Shaping a minibinder for a bacterial toxin 50 domain

A tryptophan sits in a loop near the start of the target, a bacterial toxin 50 domain-containing protein from Bacteroidota. The starting binder has 72 residues, with two helices joined by an aspartate-rich loop and a short strand.

Target: MDGQSRWISQQDLTLSPRQSLHLGNTGTRSPLTIDPGQLLNDLNKKGNFQFVQLNVRNSMPIVKFNYNIGNVISQSGQNLGTTSYGTIHINSMGQVHIVPWLPR

Starting binder: MEEKKFKGLSKKVRKALQKQLDKLAARRAAGGDDDDDDDDDDDDETIDLTPEEAEDYFEALLEAIRKLAKKK

Backbone model:
Amino acid sequence: MDGQSRWISQQDLTLSPRQSLHLGNTGTRSPLTIDPGQLLNDLNKKGNFQFVQLNVRNSMPIVKFNYNIGNVISQSGQNLGTTSYGTIHINSMGQVHIVPWLPR
Amino acid sequence: MEEKKFKGLSKKVRKALQKQLDKLAARRAAGGDDDDDDDDDDDDETIDLTPEEAEDYFEALLEAIRKLAKKK
Repeated sequence: MDGQSRWISQQDLTLSPRQSLHLGNTGTRSPLTIDPGQLLNDLNKKGNFQFVQLNVRNSMPIVKFNYNIGNVISQSGQNLGTTSYGTIHINSMGQVHIVPWLPR
Repeated sequence: MEEKKFKGLSKKVRKALQKQLDKLAARRAAGGDDDDDDDDDDDDETIDLTPEEAEDYFEALLEAIRKLAKKK
């Protein structure tokens, strides 16, 4: 018996349809380079990410994954680089979408 | 009203959690889903969390989301 203490054994997170806005050729939105379903699975497992910060404006959590998840695109459309960080956007239905975020 | 519910989270973190919970509840009470805003500003200020605060915040948020997702 290994109490594989994955507190996440009962996480009910699902992906928001808005996640598709961050896939493929996004223009000015920051695109994922990893399947969002995989990232959701990682969020359900304690050891697969670090919860590091909150955005002050919208109170959304920012997490660090164990690998690069996408690129951050500025408002002007400039690619600011790859990142392993993502802001977790959560809606009132319990759906999330993950947006690449770049630490300063 | 945030006496012991927030388990000693810092004031900033308690405010952020309460703000998020209030936002989610308000959008749910309005009878529809919300249109999540895109992040379009990576210059936003952030709050660092201690490891204990991070776990407490995340667990509280996920629990609230579970309850909202289960509601019919």

All structures and effects here are computed by comparing modelled interfaces, not measured. Each round makes substitutions in the binder and is judged against the template, the best design so far.

Round 1. Binder T46, in the strand, hydrogen-bonds to target Q53 and touches L54. Is binding enhanced by T46H?

Prediction: No, essentially unaltered. Histidine loses L54 but keeps the bond to Q53, which may be enough.

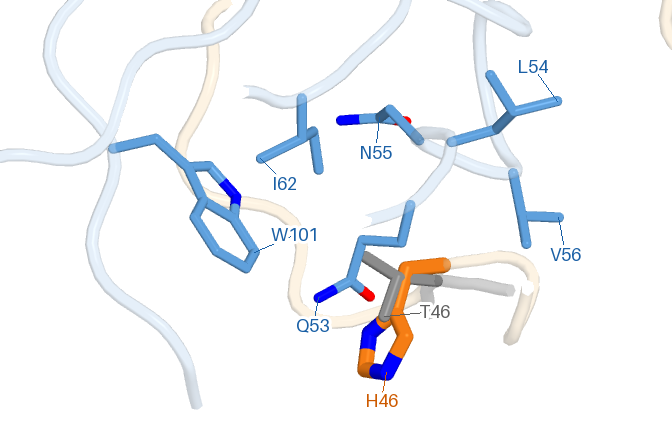
T46H near target Q53 and L54, with the old side chain gray, the new one orange and target residues blue. In every panel, a dashed line is a polar contact in that particular model; the text counts only contacts that most of the models share.

Round 2. Binder loop residues D33 and D35 graze target S92 and R18, respectively. What's the effect of D33Q with D35E on binding?

Prediction: Neutral. Neither replacement finds a steady partner, and there was apparently little to lose.

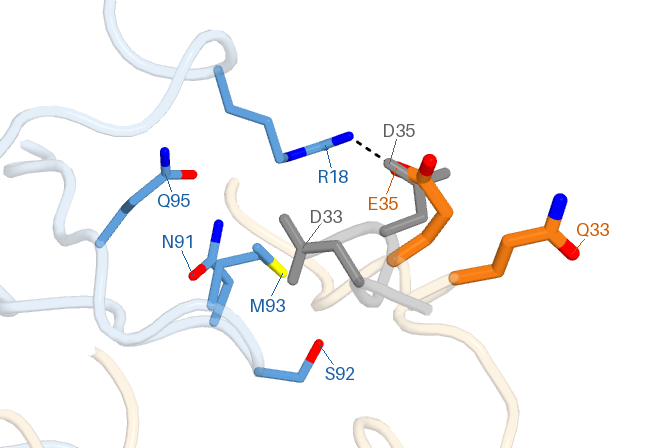
D33Q and D35E near target R18 and S92.

Round 3. Binder D34, in the loop, touches target N91 and hydrogen-bonds to S92. Is D34Q expected to be affinity-enhancing or affinity-reducing?

Prediction: Neither. Glutamine only brushes S92, but binder D35 reaches target N91 and binder D39 pairs with target R18, so the loop may compensate.

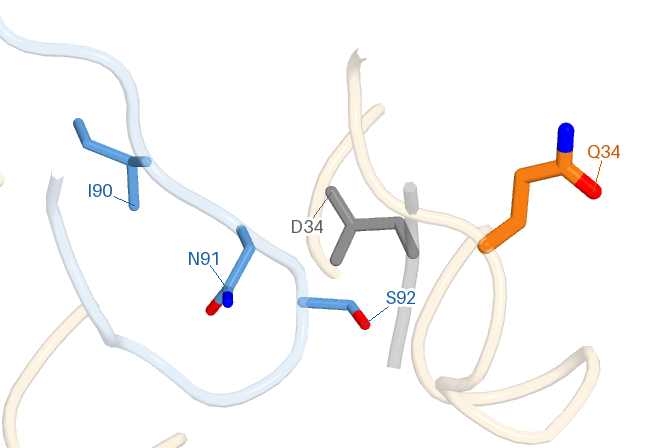
D34Q beside target N91 and S92.

Round 4. Binder F58, in the second helix, rests against target W7, F49 and F51. Does F58Y enhance binding?

Prediction: No, essentially unaltered. Tyrosine keeps F49 and F51 and trades W7 for a hydrogen bond to the target's L43 backbone, seemingly an even exchange.

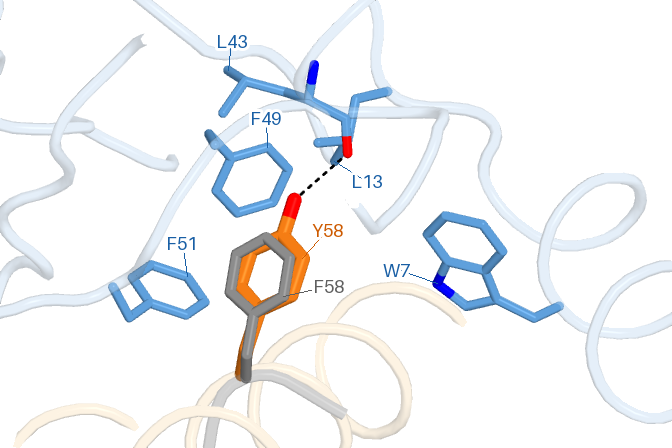
F58Y among target W7, L43, F49 and F51.

Round 5. Binder D39 in the loop touches target V99, and binder I65 in the second helix touches target I90 and G94. What's the effect of D39E with I65L?

Prediction: Neutral. Glutamate leaves V99 and just grazes target H89, while leucine, similarly sized and nonpolar, keeps both of isoleucine's contacts.

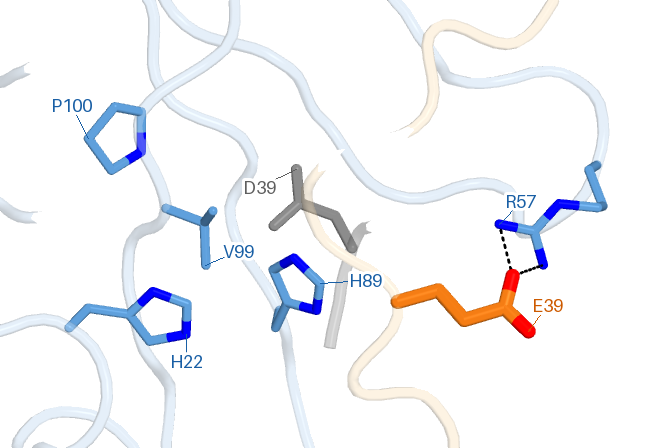
D39E near target H89 and V99.

Round 6. Binder A54, in the second helix, leans on target F51. Is A54G expected to raise or lower affinity?

Prediction: Expected to raise it, so A54G enters the template. Glycine hardly meets F51, but binder I47 gains contact with target L54, binder F58 with target L13, and binder D42 with target R104. Glycine usually destabilizes helices, yet removing the methyl group may let this one settle better.

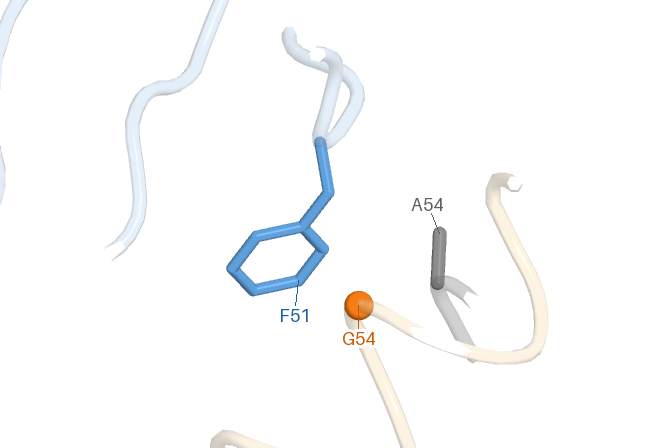
A54G beside target F51.

Round 7. Binder A16, in the first helix, makes a backbone hydrogen bond to target S59. Binder L49, just past the strand, pairs its backbone with target V52 and touches Q53 and L54. Is binding enhanced by A16K with L49Q?

Prediction: No, greatly diminished. The binder shifts and both backbone links vanish. Lysine may crowd the interface, or polar glutamine may suit L54 poorly; the two cannot be separated.

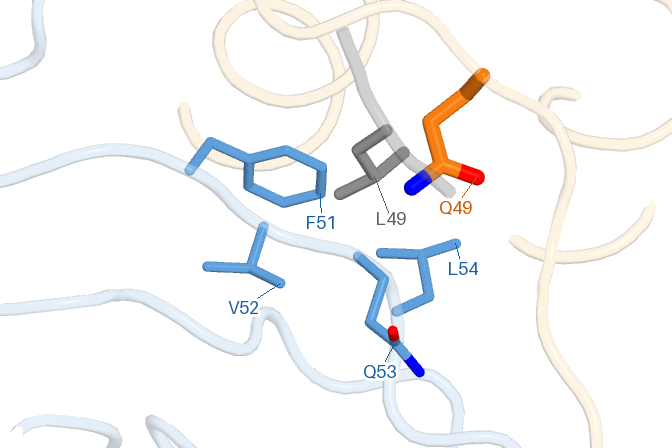
L49Q beside target F51, V52, Q53 and L54.

Round 8. Binder D40, in the loop, skims target I73, S74 and Q75. What's the effect of D40E?

Prediction: Neutral. The longer side chain hydrogen-bonds to Q75, but the salt bridge from binder D42 to target R104 goes, perhaps cancelling the gain.

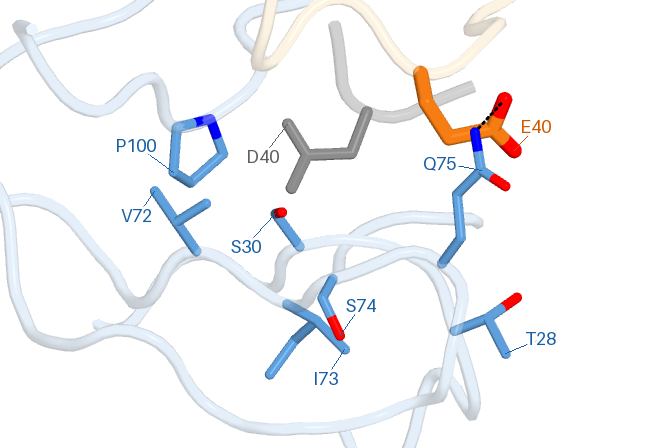
D40E near target I73, S74 and Q75.

Round 9. Binder D40 still skims that loop, and binder A69, late in the second helix, has no steady partner. Is D40E with A69R expected to enhance or reduce affinity?

Prediction: Neither. Glutamate touches target Q75, and arginine forms a salt bridge with target D12 and a hydrogen bond to the M93 backbone. Two lost salt bridges to target R104 may offset this.

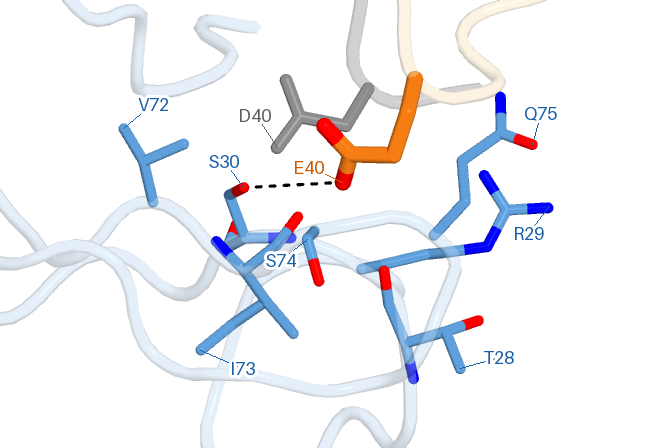
D40E near target S74 and Q75.

Round 10. In the binder's second helix, I65 lies against target I90, M93 and G94, while R66 grazes target Q11. Does I65N with R66Q enhance binding?

Prediction: No, essentially unaltered. Asparagine hydrogen-bonds to the backbone of target N91 and S92, possibly making up for the lost packing. Glutamine stays peripheral.

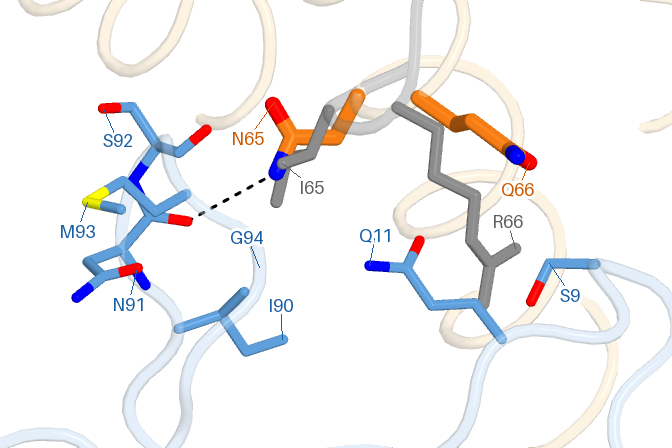
I65N and R66Q near target Q11, I90, N91 and S92.

Round 11. Binder F58 now touches target L13, F51, P61, I88 and I90. What's the effect of F58M?

Prediction: Neutral. Methionine meets target W7, F51 and I90, suggesting that a flexible hydrophobic chain can replace the ring in this template.

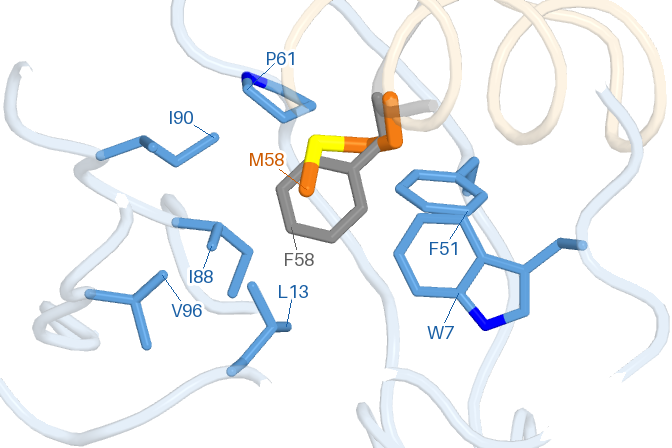
F58M among target W7, L13, F51 and I90.

Round 12. Binder D37, in the loop, brushes target R18, and binder A69 still lacks a partner. Is D37L with A69R expected to be affinity-enhancing or affinity-reducing?

Prediction: Expected to be enhancing, and both join the template. The leucine backbone hydrogen-bonds to R18, while arginine lies against target M93 and bonds to its backbone. Binder D35 also engages target S16 and R18. A69R brought no gain alongside D40E, so the better-seated loop may matter, but neither substitution is tested alone.

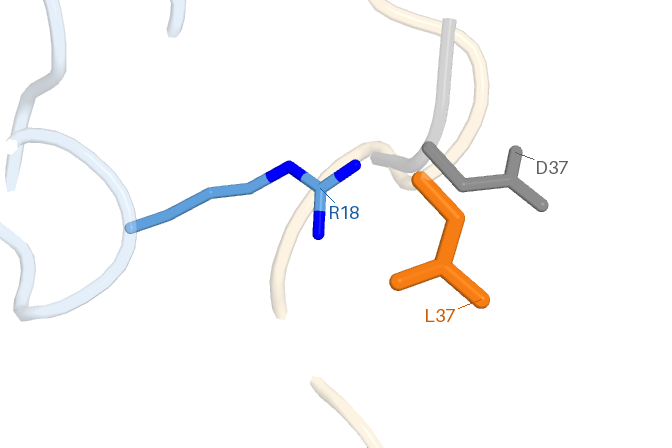
D37L beside target R18.

Round 13. Binder Y57, in the second helix, rests on target L54 and hydrogen-bonds to the S59 backbone. Is binding enhanced by Y57A?

Prediction: No, greatly diminished. Alanine reaches neither partner, and binder Q20 and K23 lose their bonds to the target backbone. Tyrosine's ring and hydroxyl probably help seat both helices.

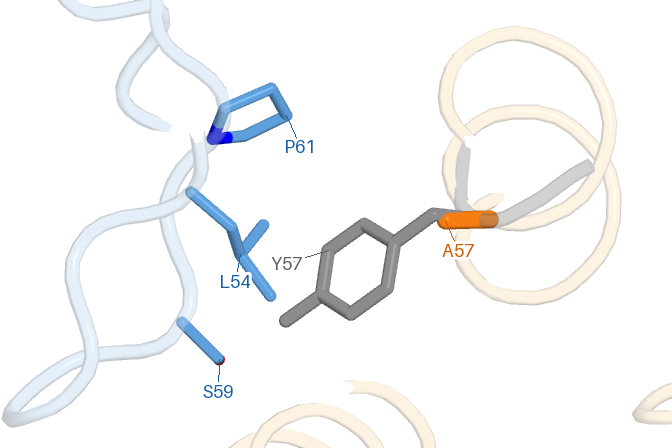
Y57A near target L54, S59 and P61.

Round 14. Binder D38, in the loop, holds target R57 by a salt bridge and a backbone hydrogen bond, while binder Y57 spans target L54 and S59. What's the effect of D38N with Y57A?

Prediction: Negative. Uncharged asparagine merely touches R57, and alanine again has no steady contact. The missing tyrosine could account for the loss, though the contacts don't explain why it is milder than with Y57A alone.

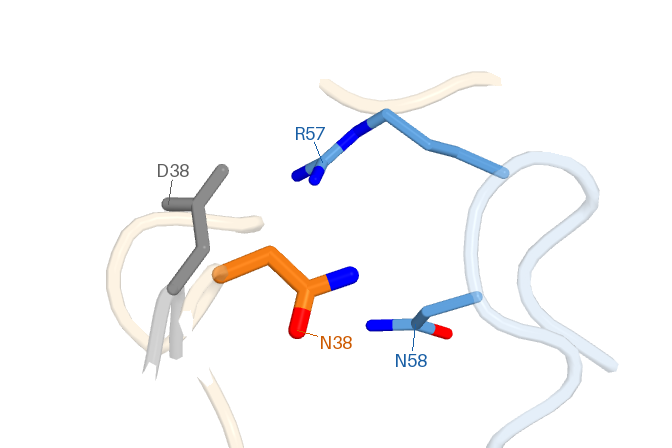
D38N beside target R57 and N58.

Round 15. Binder L37 bonds through its backbone to target R18, and binder F58 nestles among target W7, L13, F51, P61, I88 and I90. Is L37I with F58S expected to raise or lower affinity?

Prediction: Expected to lower it sharply. The binder can no longer be placed reliably, so new contacts are unknown. Small, polar serine probably leaves the hydrophobic pocket unfilled, though L37I may contribute.

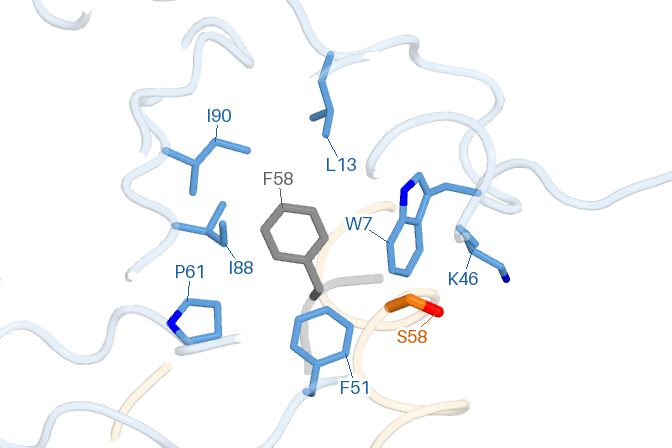
F58S, laid onto the template's pose, among target W7, L13, F51 and P61.

Round 16. Binder Q20, in the first helix, hydrogen-bonds to the backbone of target N58 and S59 and touches S59 and M60. Binder R66 skims target S9 and Q11. Does Q20L with R66Y enhance binding?

Prediction: Yes, enhanced, and both are carried forward. Leucine gives up the hydrogen bonds but stays against S59 and M60, and tyrosine lies along target Q10 and Q11. Binder D41 also gains a salt bridge with target R57. Burying more nonpolar surface may help, although the credit cannot be divided.

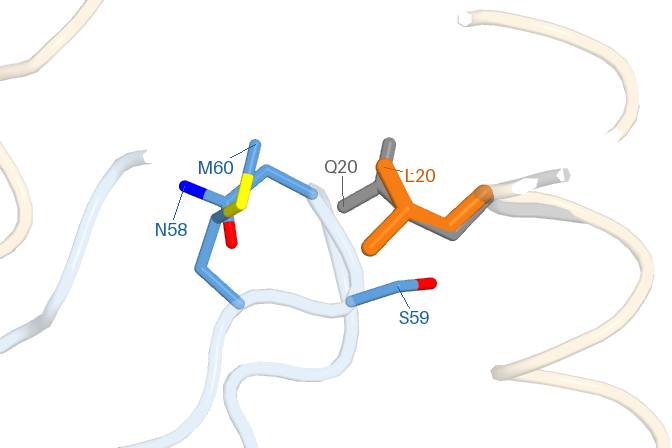
Q20L beside target N58, S59 and M60.

Round 17. Binder D33 has no steady partner, and binder F58 touches target W7, L13, F51 and P61. What's the effect of D33Y with F58M?

Prediction: Strongly negative. The binder shifts, tyrosine finds no partner, and methionine exchanges W7 and L13 for target F49 and V63. Since F58M was tolerated earlier, the cause may be D33Y, the combination or the changed template.

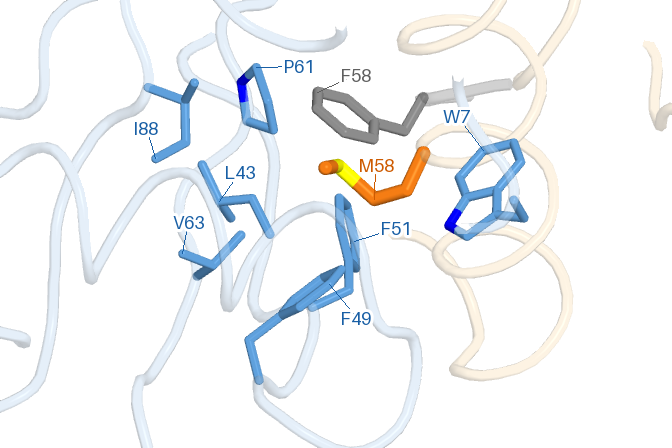
F58M among target W7, F49, F51, P61 and V63.

Round 18. Binder D39 now forms salt bridges with target R18 and R29, hydrogen-bonds to H22 and H97, and touches V99. Binder F58 occupies its usual pocket. Is D39E with F58E expected to enhance or reduce affinity?

Prediction: Expected to reduce it. Binder E39 loses that network, and binder E58 touches only target F49 and F51. Charge in a nonpolar pocket is probably costly, and D39 has more to lose than in round 5, so either could be responsible.

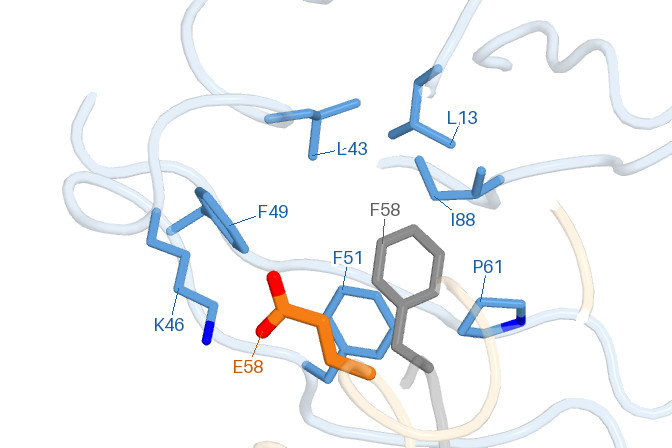
F58E among target L13, F49, F51 and P61.

The best design comes from round 16 and carries Q20L, D37L, A54G, R66Y and A69R. It is predicted to bind far better than the start, with a confidently modelled interface.

Final binder: MEEKKFKGLSKKVRKALQKLLDKLAARRAAGGDDDDLDDDDDDDETIDLTPEEGEDYFEALLEAIYKLRKKK

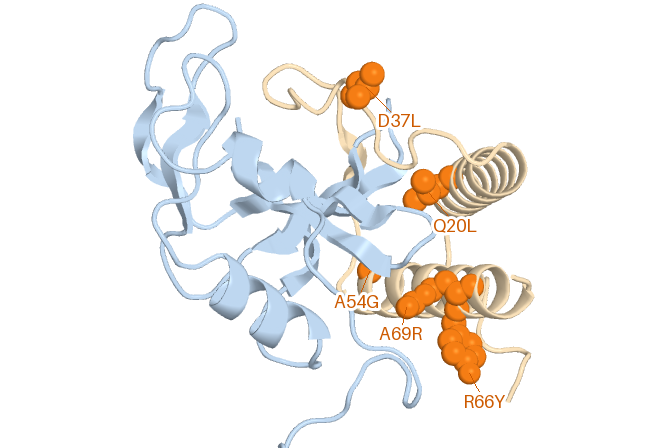
The final complex, with the target pale blue, the binder pale orange and the changed side chains as orange spheres.

For this target, the predictions favor tyrosine at binder position 57, spanning target L54 and S59, and a large hydrophobic side chain at 58, most dependably phenylalanine, against target W7, L13, F51 and P61. They favor glycine at binder 54, beside target F51, and intact backbone pairing from binder 45, 47 and 49 to target V56, L54 and V52.

Around that core, the predictions favor two pairs in the binder: L20 with Y66, which meet target M60 and Q11 respectively, and L37 with R69, which meet target R18 and M93. Loop aspartates complement target R18, R29 and R57, though extra polar contacts alone often bring no predicted gain. The predictions argue against truncating binder Y57 and, less certainly because the substitutions come in pairs, against serine or glutamate at 58, lysine at 16, glutamine at 49 and tyrosine at 33.